The target is Ribonuclease P protein component 1 from a Thermoproteota archaeon.

Target sequence: MKRSDLPYHELIGLKTKVVFSPDPTQIGIYGEIIDETANLLIIKTKKGIKKIPKEHRIFKFVIDDRKVIEVMGKDILGRPEERVKKL

Starting binder sequence: SAERERLIRRLYNRKIRRTERRIARVENDGGASPAEVRAEKRFLEVRLARIKRTYRKVLAALRALQ

Predicted starting complex, target first:
């Protein structure tokens, strides 16, 4: 699976890590995406539920249980049904 | 396009099957309490329903662009 296919994906259920953020307290947050809005990823971590903006962040996603891809948050803005309209 | 629709069906059906398998595994997990099993099963069933709704919306959005 290619990075370019990610906008088609339902992100709920994927493991993700915040690897860059303008808010340094967010860097390193890791967990499973339990929900997304147009602008946020809702991530269940060991420390609780974190609501992380997509914009201006860089994420790693675990794909196919072992592949890791790095994605700019701006490229996953919007809900999946809105993202597919932009492609 | 037919290729994009085929990709979406493949991606979402795989995710649906994966979620269904997780539900089955929770029901057979002997290490969790009954309350923990019920809560996790409910959580995953809600997730499954949401994935199915998103799948329908994504397909509808793609078809509307034709």
């Amino acid at each position: 699976m290619k990075r370019s296919d990610l906008p088609y994906h339902e992100l709920i259920g994927l493991k993700t890590k915040v690897v860059f953020s303008p808010d340094p307290t967010q860097i390193g947050i890791y967990g499973e995406i339990i929900d997304e809005t147009a602008n946020l990823l809702i991530i269940k971590t060991k420390k609780g539920i974190k609501k992380i903006p997509k914009e201006h962040r860089i994420f790693k996603f675990v794909i196919d249980d072992r592949k890791v891809i790095e994605v700019m948050g701006k490229d996953i803005l919007g809900r999946p049904e809105e993202r597919v309209k932009k492609l | 396009s037919a290729e994009r629709e085929r990709l979406i069906r493949r991606l979402y059906n795989r995710k649906i099957r994966r979620t269904e398998r997780r539900i089955a595994r929770v029901e057979n997990d002997g290490g969790a309490s009954p309350a923990e099993v019920r809560a996790e099963k409910r959580f995953l069933e809600v997730r499954l329903a949401r994935i199915k709704r998103t799948y329908r919306k994504v397909l509808a959005a793609l078809r509307a662009l034709q």

Every structure and every binding outcome described here is computed, not measured, so whether any of these designs really binds is unknown.

What happens if a greasy residue on the binder's first helix gets slightly smaller? The first step is the mutation I8V. In the starting design, binder I8 packs against Y8, a tyrosine on a helix of the target.

Prediction: the mutant is expected to be a stronger binder, and it becomes the current lead. V8 still packs on target Y8, while binder L62, on the second helix, now reaches target V84. Valine is one carbon smaller than isoleucine and just as apolar, so a slightly easier fit is a reasonable inference, though the contacts don't prove it.

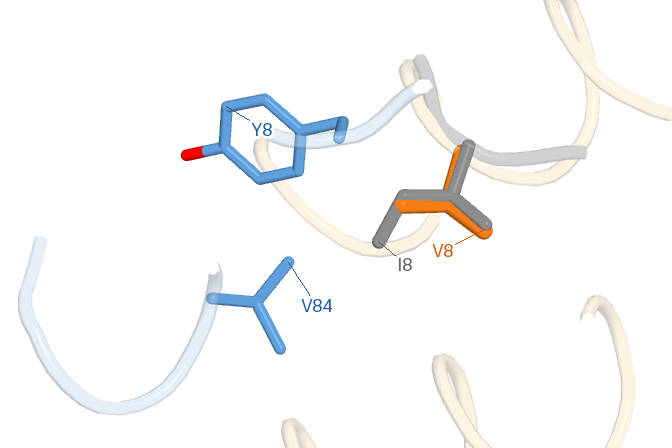
Close-up of I8V, with the old side chain in gray, the new one in orange and the target's Y8 and V84 in blue. Dashes in these pictures mark polar contacts in a single prediction; the text counts only contacts that most of the models share.

Can a polar residue replace a greasy one near the end of the binder's second helix? This step tries L65Q. Binder L65 only grazes V84 and K85 on a target helix.

Prediction: computed binding stays about level, so the current lead keeps L65. The Q65 side chain forms hydrogen bonds to the backbone of target V84 and K85, but elsewhere binder R18 loses its salt bridge with target D65. Leucine had little contact to give up here, which may be why the swap costs so little.

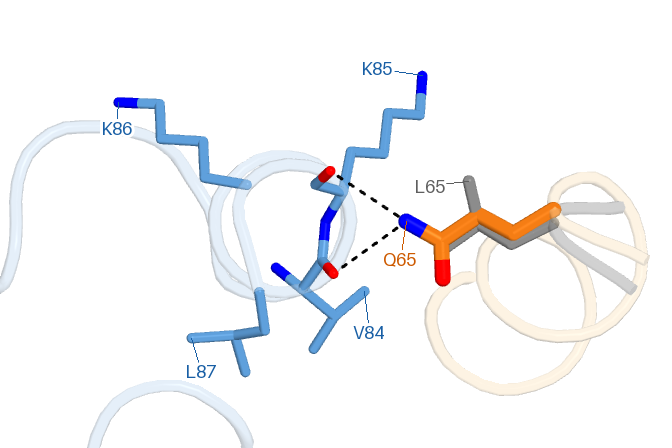
Close-up of L65Q, with the target's V84, K85, K86 and L87.

Would an aromatic ring make more of target V84? Two mutations arrive together, K52R and L62F, both on the binder's second helix. K52 has no steady contact with the target, while L62 packs on V84.

Prediction: the double mutant is inferior by the score, and the current lead stands. R52 still finds no steady partner, and F62 packs on V84 just as leucine did. Meanwhile, binder Y12 loses its hydrogen bonds to the backbone of target Y8 and E10, along with its packing on H9. The larger ring may disturb the fit, but the two changes can't be separated.

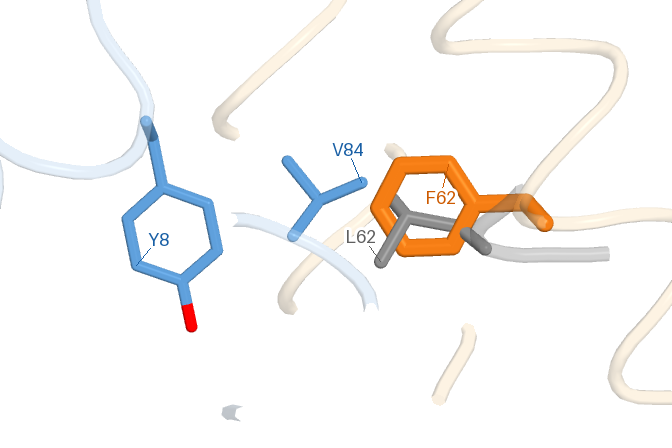
Close-up of L62F, with the target's Y8 and V84.

How much does a long, charged arginine matter in the middle of the second helix? The mutation is R47A. Binder R47 packs on target I12, in a loop, and forms a salt bridge with E32, on a strand.

Prediction: the truncated version is expected to bind about as well as the current lead, which is kept. A47 barely reaches I12, and the salt bridge is gone. Nearby, binder R50 picks up packing on I12 and a hydrogen bond to the backbone of I34, while I51 packs on E10. These gains may offset the loss, suggesting that the charge pair with E32 is not essential.

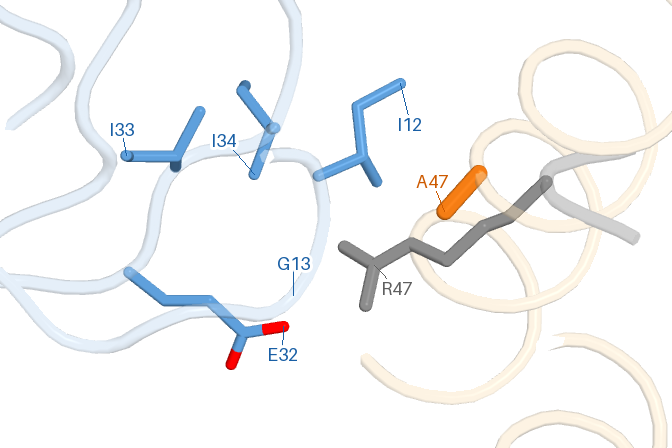
Close-up of R47A, with the target's I12, G13, E32, I33 and I34.

Is there room for a bigger greasy side chain where the second helix passes target K85? This step tests A61L. In the current lead, binder A61 packs on K85 with its single methyl group.

Prediction: the mutation is predicted to weaken binding, so A61 stays. L61 touches both E81 and K85, and binder K57 gains a salt bridge with E81. Against that, R4 loses a hydrogen bond to the backbone of target L87, Y12 loses its packing on H9, and T54 loses its packing on E10. One inference is that the extra bulk gains local contact at the expense of the fit elsewhere.

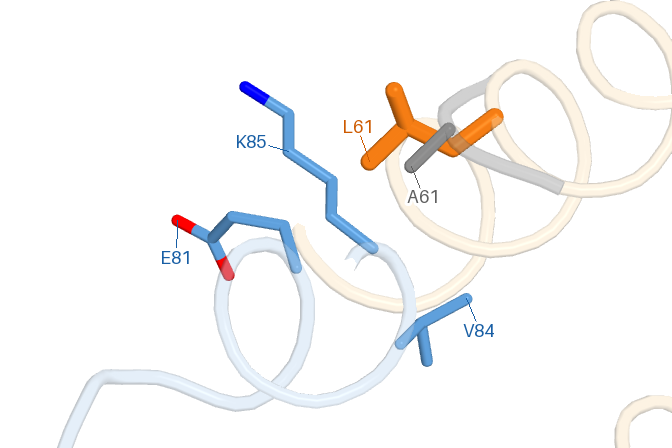
Close-up of A61L, with the target's E81, V84 and K85.

What does a ring do in place of leucine on the first helix? The mutation is L11F. Binder L11 packs on target M1 and H9.

Prediction: computed binding goes down, and the current lead is unchanged. F11 packs on target D5, Y8 and H9, giving up M1, while binder A61 also gains packing on E81. The contact list looks no poorer than before, so it doesn't explain the result. Phenylalanine's greater size may simply suit this spot less well.

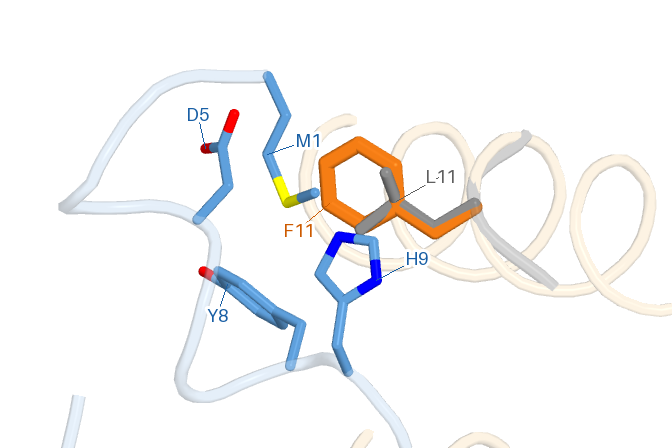
Close-up of L11F, with the target's M1, D5, Y8 and H9.

Can a purely greasy residue do the work of a tyrosine? Here the mutation is Y12I, on the first helix. Binder Y12 forms hydrogen bonds to the backbone of target Y8 and E10, and packs on H9 and E10.

Prediction: the mutant is expected to be a far weaker binder, so Y12 remains in the current lead. I12 on the binder has no steady contact with the target, and neighboring K15 loses its packing on E10. Isoleucine has neither an aromatic ring nor a side chain able to hydrogen bond, so it can't replace what tyrosine offers. That is the likely reason for the drop.

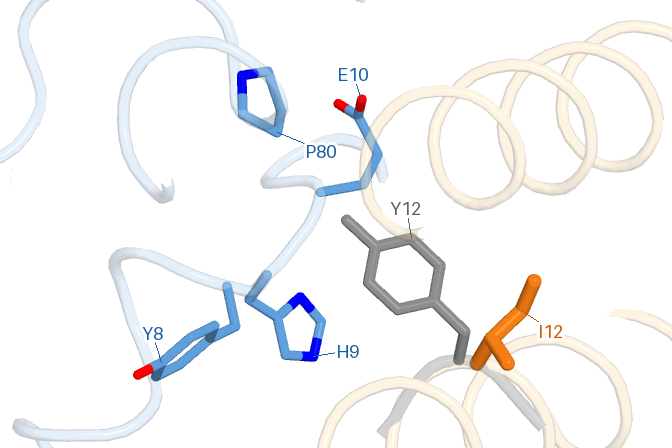
Close-up of Y12I, with the target's Y8, H9, E10 and P80.

If the charge at position 47 is removed, could an aromatic ring be useful there? This step combines R10K with R47F. Binder R10 has no steady target contact, while R47 packs on target I12 and pairs with E32.

Prediction: the pair is predicted to weaken binding, and neither mutation is carried forward. K10 remains without a steady contact. F47 packs on target I12, G13 and I34 but can't form the salt bridge with E32. Losing that charge pair is not enough of an explanation, because R47A loses it too and holds level. The ring's bulk is a possible cause, though R10K was changed at the same time.

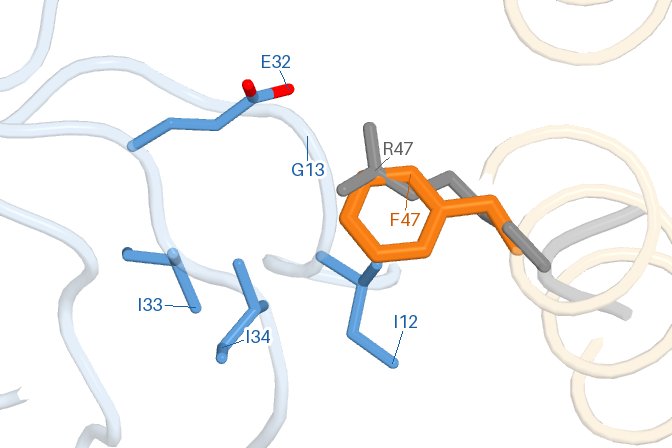
Close-up of R47F, with the target's I12, G13, E32, I33 and I34.

Could a tyrosine work from a neighboring position instead? The mutations are R10Y and Y12K, both on the first helix. R10 makes no steady contact, whereas Y12 holds the backbone of target Y8 and E10 and packs on H9 and E10.

Prediction: this version is inferior by the score, and the current lead stays as it is. Neither Y10 nor K12 finds a steady target contact. Binder Y55, on the second helix, partly steps in, with hydrogen bonds to H9 and to the backbone of E10 as well as packing on E10. Lysine can hydrogen bond but has no aromatic ring, which may be part of the problem; the joint change leaves that open.

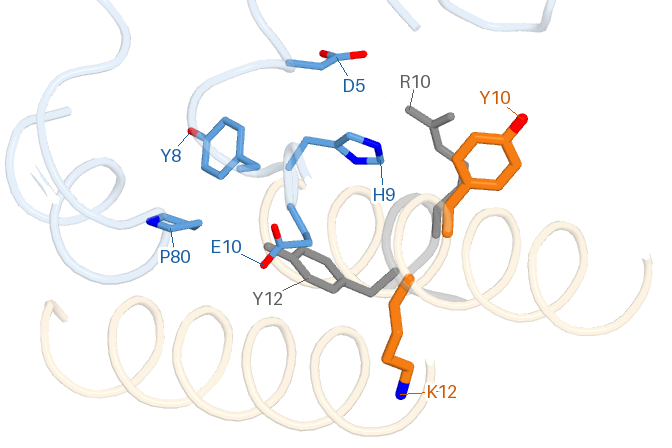
Close-up of Y12K and R10Y, with the target's D5, Y8, H9, E10 and P80.

Does it matter which positive residue sits at position 15, and can position 62 carry a charge? This step makes K15R and L62K together. Binder K15 forms hydrogen bonds to the backbone of target E10 and I12 and packs on E10; L62 packs on V84.

Prediction: computed binding goes down by a large margin, and both original residues stay. The model gives no trustworthy placement for this double mutant, so its new contacts can't be described. Putting a charge where a greasy residue meets valine is a plausible fault, but K15R could equally be involved.

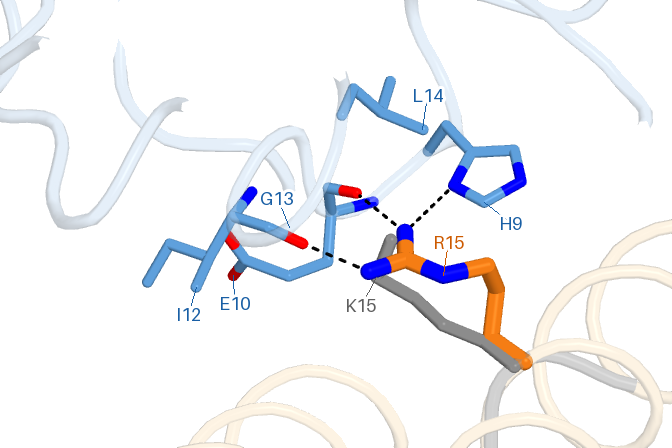
Close-up of K15R, with the target's H9, E10, I12, G13 and L14.

What if an arginine facing both a friend and a rival becomes greasy? The mutations are R50V and A61V, on the second helix. Binder R50 forms a salt bridge with target D35 but also lies close to R79, which carries the same charge. A61 packs on K85.

Prediction: the double mutant is expected to be a weaker binder, leaving the current lead in place. V50 barely touches I12 and R79, and V61 packs on V84 and K85. Binder R4 also loses its hydrogen bond to the backbone of L87. Valine removes the repulsion from R79 but also the attraction to D35, a likely cost, although A61V may contribute.

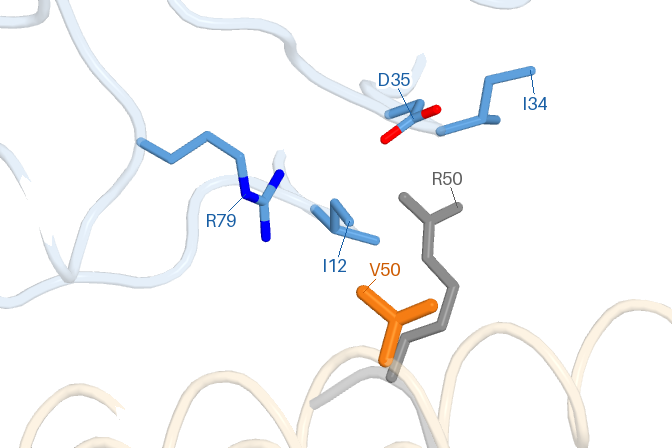
Close-up of R50V, with the target's I12, I34, D35 and R79.

Does a smaller greasy residue fare any differently at position 12? This step pairs Y12V with L65I. Binder Y12 has the hydrogen bonds and packing around target Y8, H9 and E10, while L65 just grazes V84 and K85.

Prediction: the pair is predicted to weaken binding severely, so both residues are retained. No dependable placement comes out of the model, and the new contacts are therefore unknown. Valine, like isoleucine, lacks tyrosine's ring and hydrogen-bonding group, which is probably a handicap here, though L65I changed too.

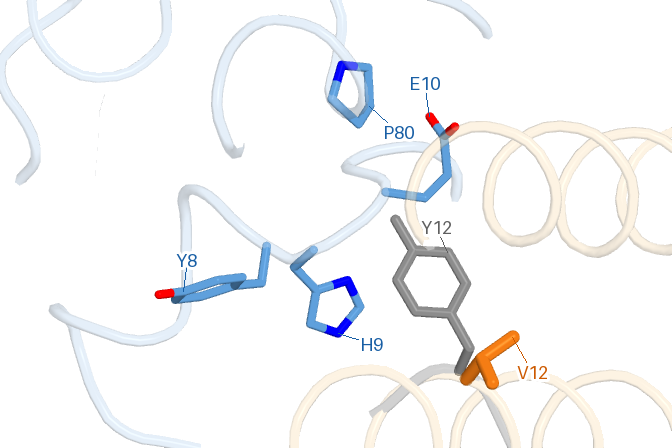
Close-up of Y12V, with the target's Y8, H9, E10 and P80.

Is one carbon noticed at position 51? The mutation is I51V, on the second helix. Binder I51 barely meets target E10.

Prediction: the two versions are expected to bind about equally well, and the current lead keeps I51. V51 has the same faint contact with E10. Both side chains are apolar and similar in shape, so a small change where there is little contact plausibly makes little difference.

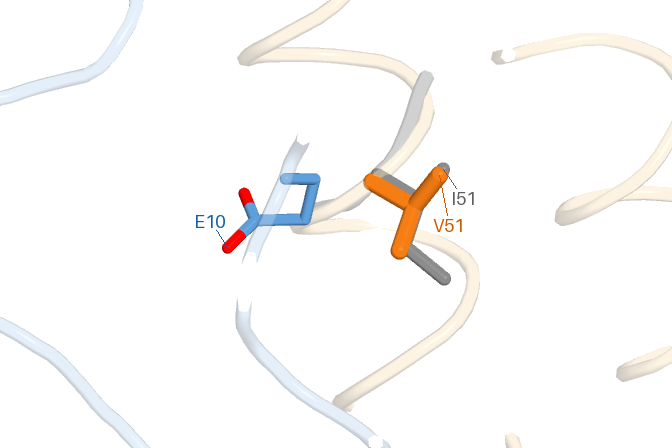
Close-up of I51V, with the target's E10.

Back at position 50, what if the positive charge stays but its carrier changes? The mutation is R50K. Binder R50 pairs with target D35 while sitting near the like-charged R79.

Prediction: the lysine version is expected to be a much stronger binder and becomes the current lead, now carrying V8 and K50. K50 keeps the salt bridge with D35, packs on D35 and I12, and no longer crowds R79. Binder L11 gains packing on Y8, and I51 packs on E10 and I12. Y12, however, loses its packing on H9 and its hydrogen bonds to the backbone of Y8 and E10. Keeping the attraction while easing the repulsion is a likely reason for the gain.

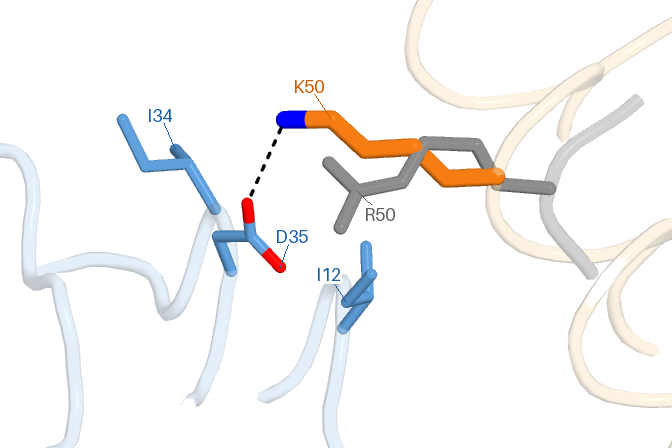
Close-up of R50K, with the target's I12, I34 and D35.

Does the same exchange of arginine for lysine work one turn earlier? This step makes R47K together with I51L. In the current lead, binder R47 packs on target I12 and pairs with E32, while I51 packs on E10 and I12.

Prediction: the double mutant is far inferior by the score, and the current lead holds. K47 keeps the salt bridge with E32 and packs on G13 rather than I12; L51 packs on E10 but loses I12. Y12 regains its hydrogen bonds to the backbone of Y8 and E10, and K15 gains one to H9. K15 also loses its packing on E10 and its hydrogen bond to the backbone of I12, as L11 loses Y8. Less apolar contact with I12 may hurt, but the size of the drop isn't clearly explained, nor can it be assigned to one mutation.

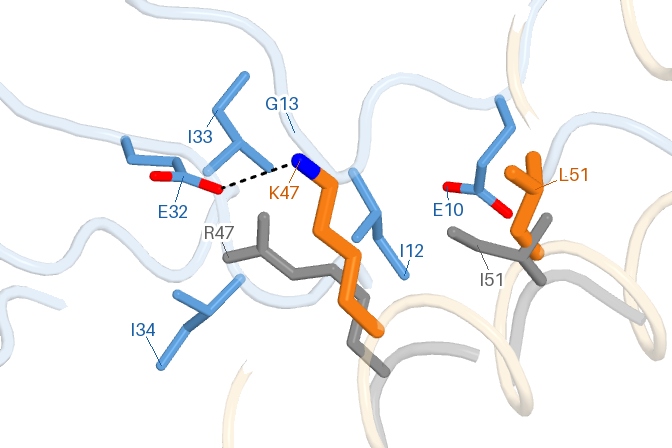
Close-up of R47K and I51L, with the target's E10, I12, G13, E32, I33 and I34.

How much is a salt bridge at the edge worth? The mutation is R18Q, on the first helix. Binder R18 pairs with D65, in a loop of the target.

Prediction: computed binding barely moves, and R18 stays in the current lead. Q18 has no steady contact with the target, and K15 loses its hydrogen bond to the backbone of E10. Glutamine is uncharged and can't replace the salt bridge, so this charge pair seems to add little in the model.

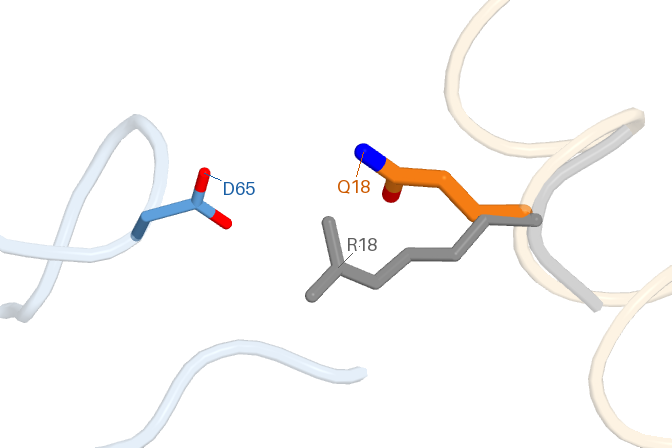
Close-up of R18Q, with the target's D65.

Can position 47 be greasy without being aromatic? R47M comes together with T54N on the second helix. Binder R47 packs on I12 and pairs with target E32; T54 hydrogen bonds to R79 and packs on P80.

Prediction: the pair is predicted to strengthen binding, and both mutations join V8 and K50 in the current lead. M47 packs on I12 and E32 without the salt bridge. N54 hydrogen bonds to both E10 and R79, and packs on E10 and P80. Y12 gains a hydrogen bond to E10, and F43 packs on K44, although K50 loses its packing on I12 and K57 now sits near the like-charged R79. Methionine's flexible, apolar chain and asparagine's polar group both plausibly help, but their shares are unknown.

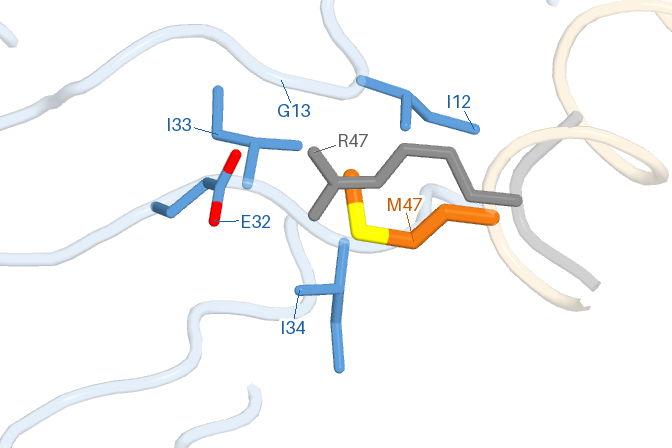
Close-up of R47M, with the target's I12, G13, E32, I33 and I34.

Would lysines serve at two edge positions? The mutations are R18K, on the first helix, and L65K, on the second. Binder R18 pairs with target D65, and L65 grazes V84 and K85.

Prediction: the double mutant is expected to bind about as well as the current lead, which is left unchanged. K18 keeps the salt bridge with D65. K65 packs on K85 and hydrogen bonds to its backbone. Lysine preserves the charge at position 18, while at 65 any benefit from the new contacts may be offset by placing two positive residues together.

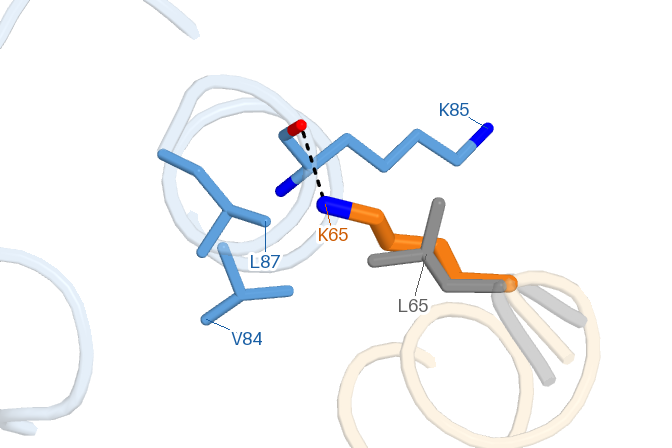
Close-up of L65K, with the target's V84, K85 and L87.

Does glutamine at position 65 behave differently now that the surrounding binder has changed? L65Q is tried again, this time on the current lead, where L65 still only brushes target V84 and K85.

Prediction: computed binding again stays about the same, and L65 is kept. Q65 packs on K85 and hydrogen bonds to its backbone. An uncharged polar side chain seems tolerated at this edge, but the added contacts bring no clear predicted gain.

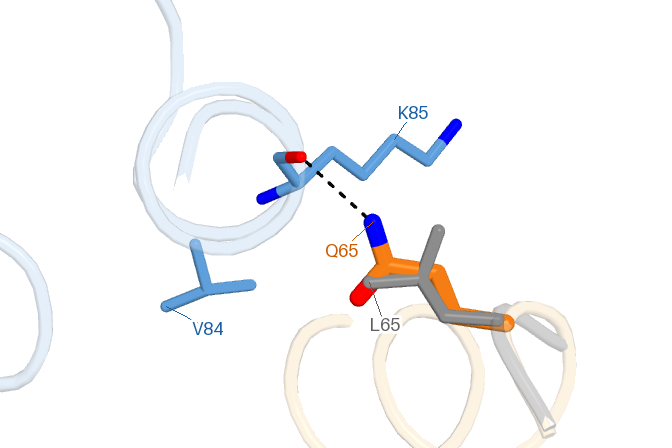
Close-up of L65Q, with the target's V84 and K85.

The best design overall is therefore the one carrying I8V, R47M, R50K and T54N, and it is expected to be a far stronger binder than the starting design.

Final binder sequence: SAERERLVRRLYNRKIRRTERRIARVENDGGASPAEVRAEKRFLEVMLAKIKRNYRKVLAALRALQ

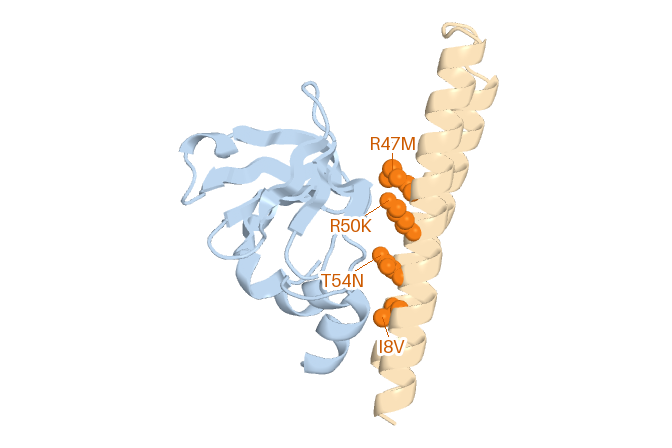
The whole final complex, with the target in pale blue, the binder in pale orange and the side chains that differ from the start shown as orange spheres.

What does this target want from a binder? The predictions favor a tyrosine at position 12, beside target E10. Isoleucine alone brings a large predicted loss, and lysine and valine also fall short, though each came with another mutation. The tyrosine's exact hydrogen bonds shift between designs, so the residue is a safer lesson than any single bond.

At position 50, they favor lysine: a positive charge that pairs with target D35 without crowding R79. Arginine ranks lower, and valine, tested alongside A61V, gives up the charge pair.

Position 47, near target I12 and E32, doesn't appear to need a charge, since alanine holds level with arginine. Methionine is in the best design, but its benefit is tied to T54N, which places a polar side chain near E10 and R79. Phenylalanine and lysine at 47 appear only in pairs that lose.

Along the greasy parts of the interface, modest size looks best. Valine at position 8 suits target Y8, leucine is preferred to phenylalanine at 11, and alanine is preferred to leucine at 61, near E81 and K85. At 62, leucine against V84 is the safe choice, as the pairs containing phenylalanine or lysine both lose. Position 51 accepts isoleucine or valine; leucine there is in doubt.

The edges are more forgiving. Position 18 can lose its charge pair with D65, and position 65 can be leucine or glutamine, with little predicted effect. Binder K15, which reaches the backbone of E10 and I12, is best left alone until arginine is tested there by itself. Above all, the predictions advise against adding bulk just to gain contacts, and against giving up the tyrosine at 12 or the positive charge facing D35.